The target is an AlpA family phage regulatory protein from Xanthomonas.

Target sequence: MTNNDPRASRLINSEATACLVGVALNTLAALVREGDFPAPIRLGPRATFYDRDAVRAWLDYQRDARGTVRRSPGRRSAA

Starting nanobody, numbered sequentially along the chain: QVQLVESGGGSVQAGGSLRLSCAASGSTSGIYYIGWYRQAPGKQRELVAAILVFDFTKYADFVKGRFTISRDNAKNTVYLQMNSLKPEDTAVYYCKAKQALGDDIGAKYEYWGQGTQVTVSS

In silico complex, binder last:
């Protein structure tokens, strides 16, 4: 079903994004307004979406920014 | 598999500038995060700056506008422009890339470069 591109874009709505981040929708809106979250993709007046990879990258950044960085070699990618 | 090669490090006096490069090669499809980290002797590796999808950038608080991360997608290279360098910026600087292959695998892969030394003397 998925094409052969391993990085096909996946748009998720605001509710799914808030769930992934673990915050209320109003908190997500505040993060976006303050420029502290990846910008949404607006396909229409009521069609606001987020790139799934952008959201996951933001979460990875937040984890590393807390001052503890786990060193993980890239061996799993060599399978 | 992804290889990361840092370059551009060296010795400069306080107040000086350096531009680091992180060149990615190999199977780079699916890279969604590239960040710069640094590690001084005896300290834990700490995040400096990251560039995410769509050029969304984030900086550690200690950067205070002195460093700028940027990307050249045609060359698969990320840069860290470091200005107004201070002796406390002395460290080995590493780039890290994160890659996700397919949305249904759930596997995340991390790759680190070998690092480039930055030394700032007063």
């Amino acid at each position: 079903m998925t094409n052969n591109d391993p990085r096909a874009s996946r748009l998720i709505n605001s509710e799914a994004t808030a769930c992934l981040v673990g915050v209320a929708l109003n908190t997500l809106a505040a993060l976006v307004r303050e420029g502290d979250f990846p910008a949404p993709i607006r396909l229409g007046p009521r069609a606001t979406f987020y790139d799934r990879d952008a959201v996951r990258a933001w979460l990875d950044y937040q984890r590393d920014a807390r001052g503890t960085v786990r060193r993980s070699p890239g061996r799993r990618s060599a399978a | 598999q992804v290889q990361l090669v840092e370059s551009g490090g060296g010795s400069v006096q306080a107040g000086g500038s350096l531009r680091l490069s992180c060149a990615a090669s190999g199977s780079t499809s699916g890279i969604y995060y590239i960040g710069w980290y640094r590690q001084a002797p005896g300290k834990q590796r700490e995040l400096v700056a990251a560039i995410l999808v769509f050029d969304f950038t984030k900086y550690a608080d200690f950067v205070k506008g002195r460093f700028t991360i940027s990307r050249d997608n045609a060359k698969n290279t990320v840069y860290l422009q470091m200005n107004s360098l201070k002796p406390e910026d002395t460290a080995v600087y590493y780039c890290k890339a994160k890659q996700a292959l397919g949305d249904d695998i759930g596997a995340k892969y991390e790759y680190w470069g070998q690092g480039t030394q930055v030394t700032v003397s007063s």

All structures and binding outcomes here come from computed predictions of the interface, not from measurements.

Problem: The binder's A50, in CDR2, rests against the target's Y61. What does A50F do?

Solution: The mutant is expected to be a weaker binder. It has no reliable pose, perhaps because a ring cannot fit where a methyl group sat.

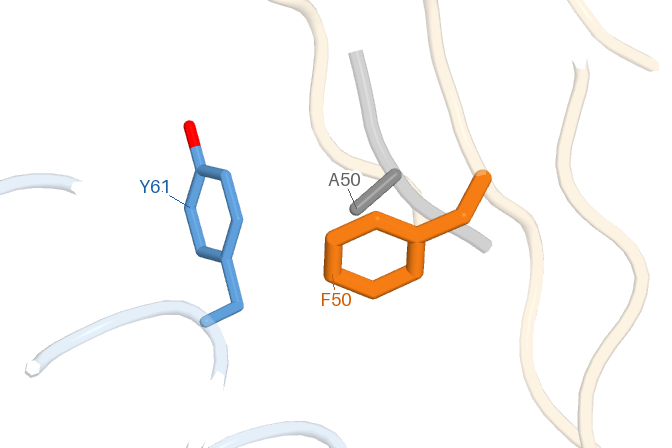
A50F beside the target's Y61, with the old side chain gray, the new one orange and target residues blue. Each close-up shows one of several predicted models, with close polar atoms joined by dashes; the text follows the consensus of the predictions, so the two can differ.

Problem: F54, also in CDR2, lies against the target's D51. How does F54N fare?

Solution: Predicted binding hardly changes, so the baseline stays. The pose shifts and asparagine only grazes the target's D51 and A54, suggesting that the ring contributes little.

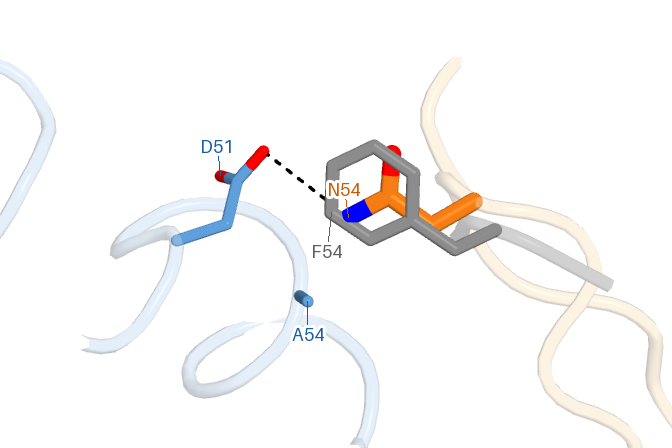
F54N with the target's D51 and A54.

Problem: In CDR3, Y109 contacts the target's R76. What follows from Y109K?

Solution: This mutant is expected to be a much stronger binder and becomes the baseline. The lysine itself makes no lasting contact, but the pose shifts. The binder's K98 gains a salt bridge to the target's D64, and its G102 and D104 gain backbone hydrogen bonds to the target's R56, while contacts with the target's V69 disappear. The benefit probably comes from this reseating of CDR3.

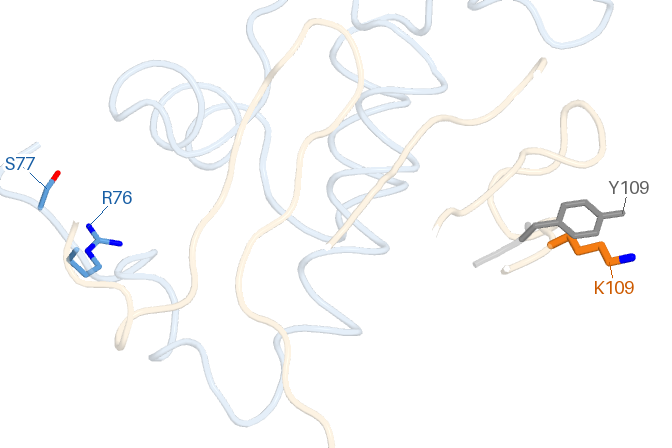
Y109K with the target's R76 and S77.

Problem: S29 in CDR1 has no stable contact, while I105 in CDR3 meets the target's L20, R52 and R56. What about S29E/I105L?

Solution: A much weaker binder is expected. Leucine keeps the same partners, but the pose moves. The binder's A107 loses a backbone hydrogen bond to the target's R56, although its K58 gains a salt bridge to the target's D36. Neither substitution can be singled out.

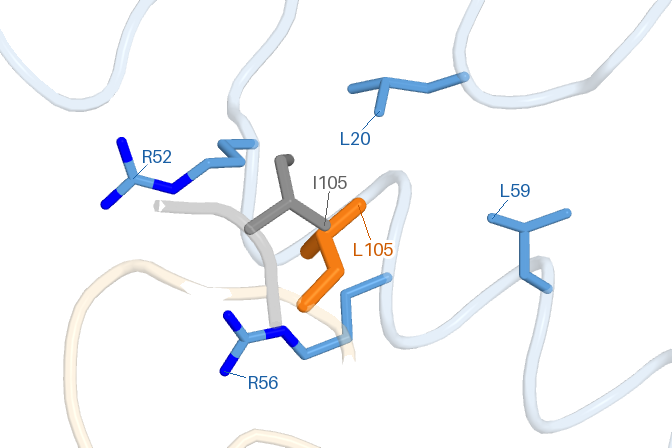
I105L with the target's L20, R52, R56 and L59.

Problem: K58 in CDR2 lies along the target's Y61. What is the effect of K58I?

Solution: The mutant is expected to bind much more weakly, and no dependable pose emerges. A shorter chain that branches near the backbone may be unable to follow the ring as lysine does.

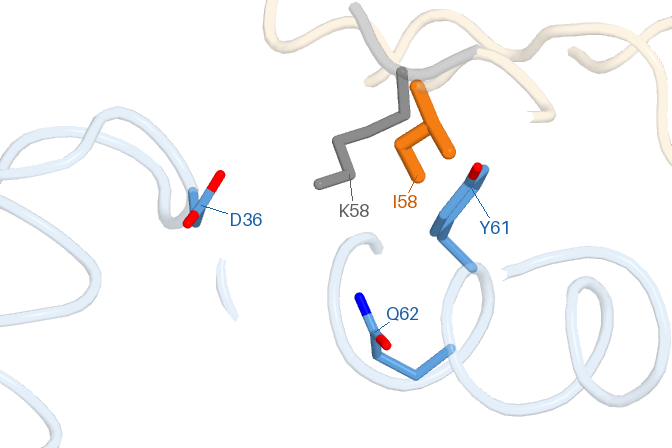
K58I overlaid on the earlier pose, with the target's D36, Y61 and Q62.

Problem: F56 in CDR2 covers the target's loop at D36, F37 and P38, and K98 in CDR3 forms salt bridges to the target's D60 and D64. How does F56L/K98E compare?

Solution: Expect a much weaker binder, with no trustworthy pose. Glutamate would face two like charges and leucine offers the loop less surface, so either could be responsible.

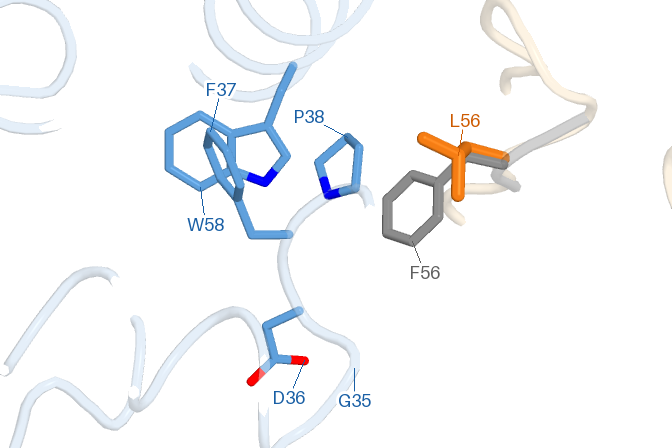
F56L overlaid on the earlier pose, with the target's G35 to P38 and W58.

Problem: Y32 in CDR1 sits on the target's helix at D53, R56 and A57 and hydrogen-bonds to its D60. What happens with Y32Q?

Solution: Predicted binding is far weaker, and the pose is uncertain. Glutamine can form hydrogen bonds but probably cannot replace the ring's broad face.

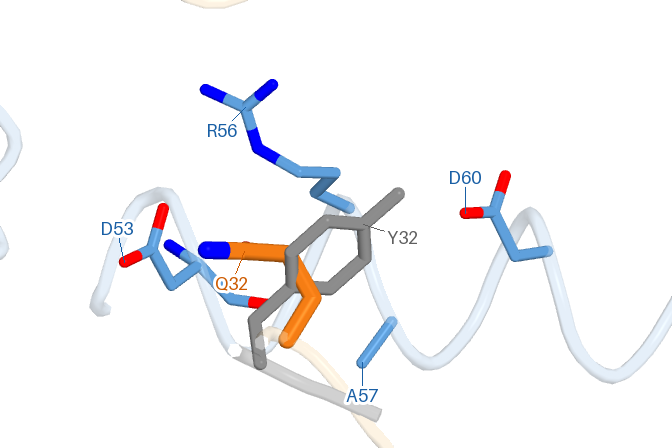
Y32Q overlaid on the earlier pose, with the target's D53, R56, A57 and D60.

Problem: V53 in CDR2 touches the target's D53 and A54, and K96 in CDR3 pairs with the target's D64. What does V53D/K96M bring?

Solution: The pair is expected to give a weaker binder. The new aspartate keeps only the target's A54, and methionine merely brushes its D64. An acid beside an acid and a lost salt bridge are both plausible costs.

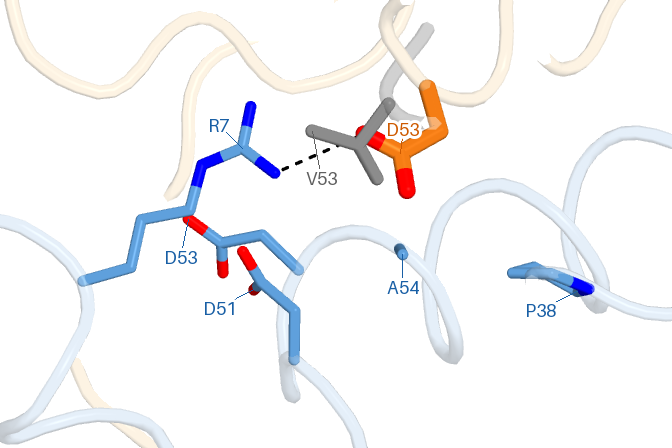
V53D with the target's D51, D53 and A54.

Problem: The binder's K58 still lies on the target's Y61. How does K58Y do?

Solution: A far weaker binder is predicted, without a reliable pose. A rigid ring may be too bulky for this spot.

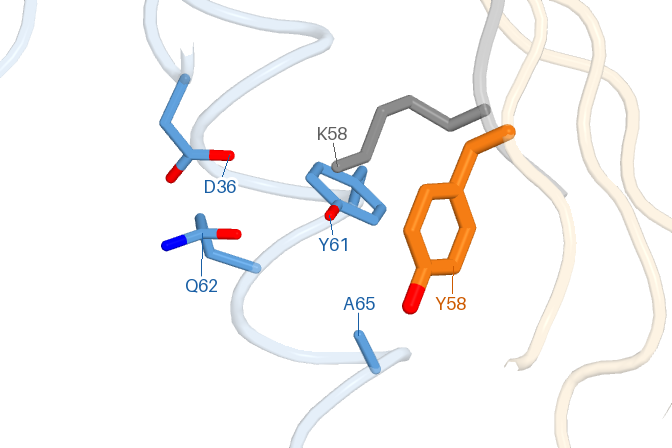
K58Y with the target's D36, Y61, Q62 and A65.

Problem: K58M/K98F replaces both the lysine on the target's Y61 and the lysine bridging its D60 and D64. What is the result?

Solution: The mutant is expected to be a stronger binder, and both substitutions enter the baseline. Methionine reaches the target's W58 as well as Y61, and the binder's A60 gains a backbone hydrogen bond to that tyrosine. F98 gives up the salt bridges but stays against the target's D60. A flexible, nonpolar chain plausibly suits the two aromatic rings, though the credit cannot be divided.

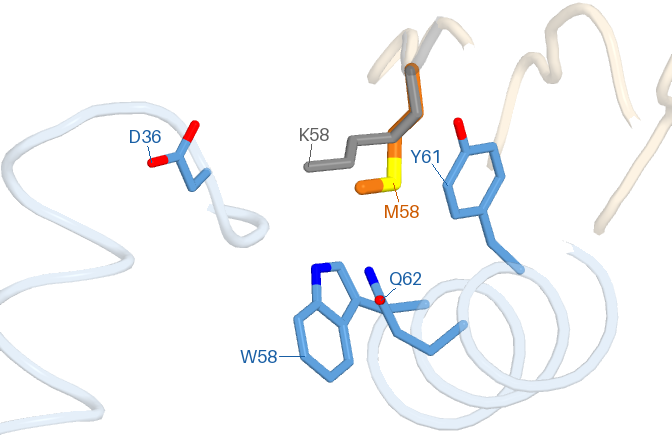
K58M, with the old binder overlaid on the new pose, near the target's W58 and Y61.

Problem: The binder's F54 remains against the target's D51. What does F54R do?

Solution: Binding is expected to be about the same, and the baseline is kept. Arginine touches the target's I41 and forms no salt bridge with D51. The position appears tolerant.

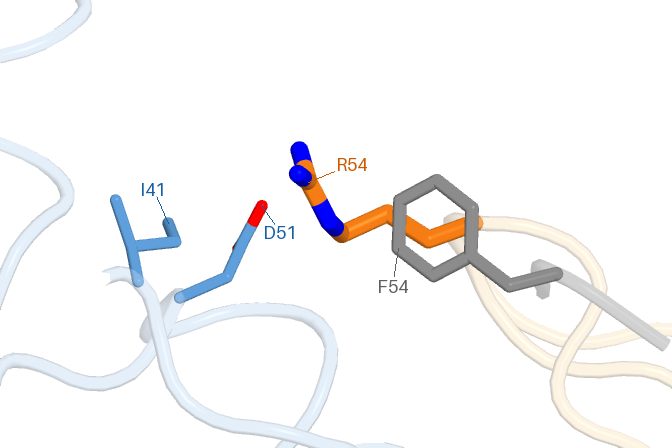
F54R with the target's I41 and D51.

Problem: The binder's Y32 contacts the target's D53, R56, A57 and D60. What comes of Y32D?

Solution: This is expected to be a much weaker binder. Aspartate forms a salt bridge to the target's R56, but the ring's other contacts vanish. The binder's D103 also loses its backbone hydrogen bond to R56, and its F56 loses the target's G35 and D36. One charge pair apparently cannot make up for the ring.

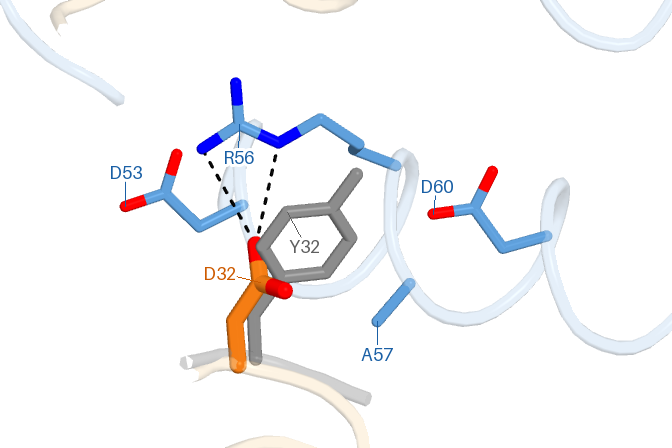
Y32D with the target's D53, R56, A57 and D60.

Problem: The same tyrosine neighbors two target acids, D53 and D60. How does Y32R fare?

Solution: Much weaker binding is predicted, and the pose cannot be trusted. Neutral, negative and positive replacements all do poorly, which points to the importance of tyrosine's shape.

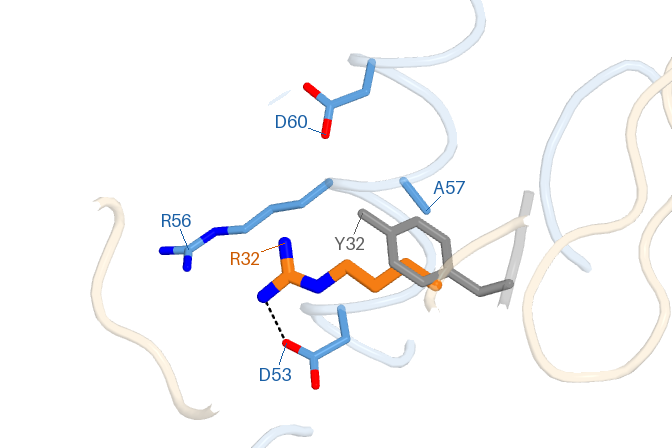
Y32R with the target's D53, R56, A57 and D60.

Problem: In CDR3, I105 now contacts the target's R52 and R56, and E110 grazes the target's R70. What about I105T/E110I?

Solution: A weaker binder is expected. Threonine scarcely reaches R56, and I110 has no lasting contact. The binder's G102, D103 and A107 all lose backbone hydrogen bonds to the target's R56. The larger I105 may brace this loop, but E110I could also contribute.

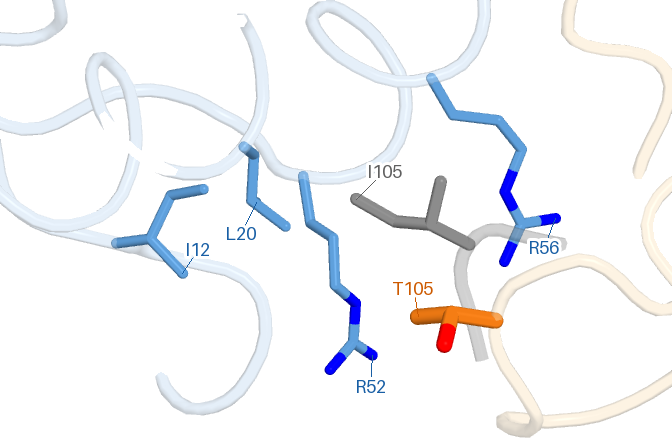
I105T with the target's I12, L20, R52 and R56.

Problem: D103 in CDR3 makes a salt bridge to the target's R52 and a backbone hydrogen bond to its R56. What is the effect of D103N?

Solution: The prediction is essentially unchanged, so aspartate stays. Asparagine hydrogen-bonds to R52 and keeps the backbone bond, so the charge seems dispensable.

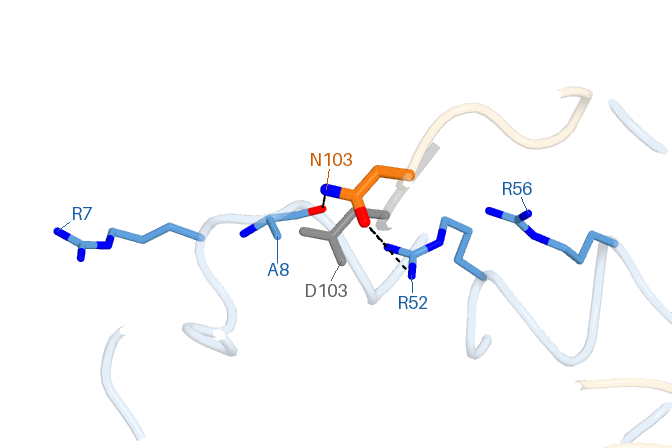
D103N with the target's R52 and R56.

Problem: The binder's M58 spans the target's W58 and Y61. What follows from M58I?

Solution: The mutant is expected to be a far weaker binder. Isoleucine touches only Y61, and the binder's A50 and Y59 lose their hold on that residue, while its L47 leaves the target's D64. Since both side chains are nonpolar, length and flexibility probably make the difference.

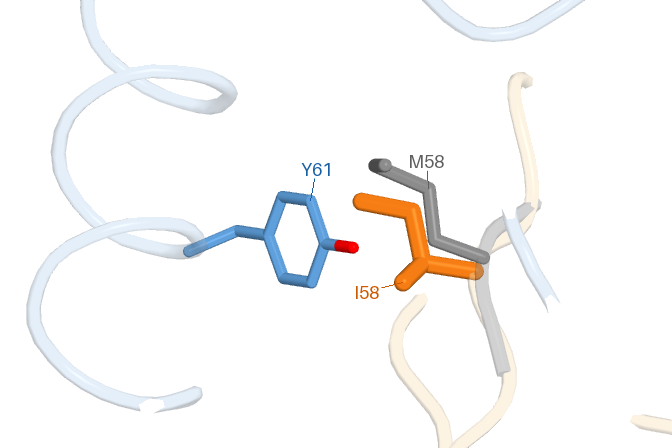
M58I, with the old binder overlaid on the new pose, beside the target's Y61.

Problem: Y33 in CDR1 lies on the target's A57, D60 and Y61, and the binder's D103 engages the target's R52 and R56. How does Y33D/D103N compare?

Solution: Expect a much weaker binder, with no dependable pose. D103N alone makes little difference, so Y33D is the likely cause, removing a ring and placing an acid near the target's D60.

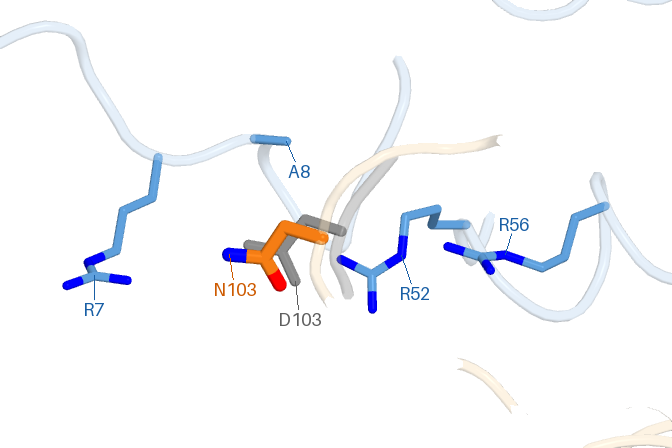
D103N overlaid on the earlier pose, with the target's R52 and R56.

Problem: L52 in CDR2 contacts the target's A57 and W58. What does L52F do?

Solution: A stronger binder is expected, and L52F joins the baseline. Phenylalanine keeps both contacts and adds the target's P38 and Y61, probably filling this nonpolar patch more completely.

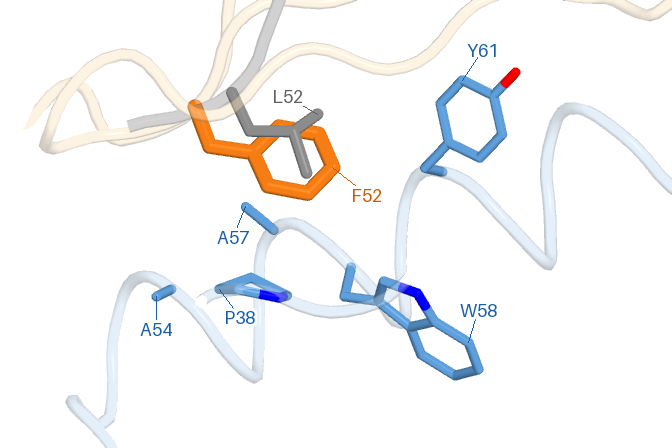
L52F with the target's P38, A57, W58 and Y61.

The best design carries L52F/K58M/K98F/Y109K. It has a confidently modelled interface and is expected to be a much stronger binder than the starting nanobody.

Final sequence: QVQLVESGGGSVQAGGSLRLSCAASGSTSGIYYIGWYRQAPGKQRELVAAIFVFDFTMYADFVKGRFTISRDNAKNTVYLQMNSLKPEDTAVYYCKAFQALGDDIGAKKEYWGQGTQVTVSS

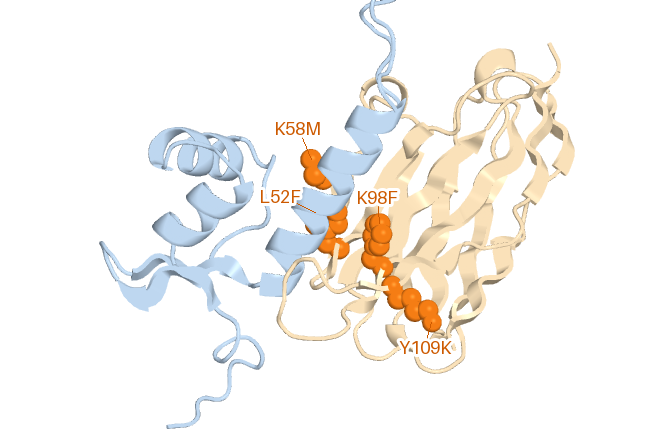
The final complex, target pale blue and binder pale orange, with side chains that differ from the start as orange spheres.

The predictions favor a binder that covers the target's helix from R52 to A65 with well-fitted side chains. Around the target's W58 and Y61, they favor phenylalanine at binder position 52, a small residue at 50 and a long, unbranched chain such as methionine at 58. Tyrosine is preferred at 32 and probably at 33. The binder's F56 on the target's loop and K96 opposite the target's D64 are reasonable to keep, though neither is changed alone.

In CDR3, the predictions favor backbone hydrogen bonds to the target's R56, with I105 alongside and lysine rather than tyrosine at 109. Position 54 is tolerant, 103 accepts aspartate or asparagine, and 98 can do without its salt bridges when paired with M58. They disfavor bulk at 50, isoleucine or tyrosine at 58, losing the ring at 32 and, less certainly, new acids facing the target's D53, D60 and D64.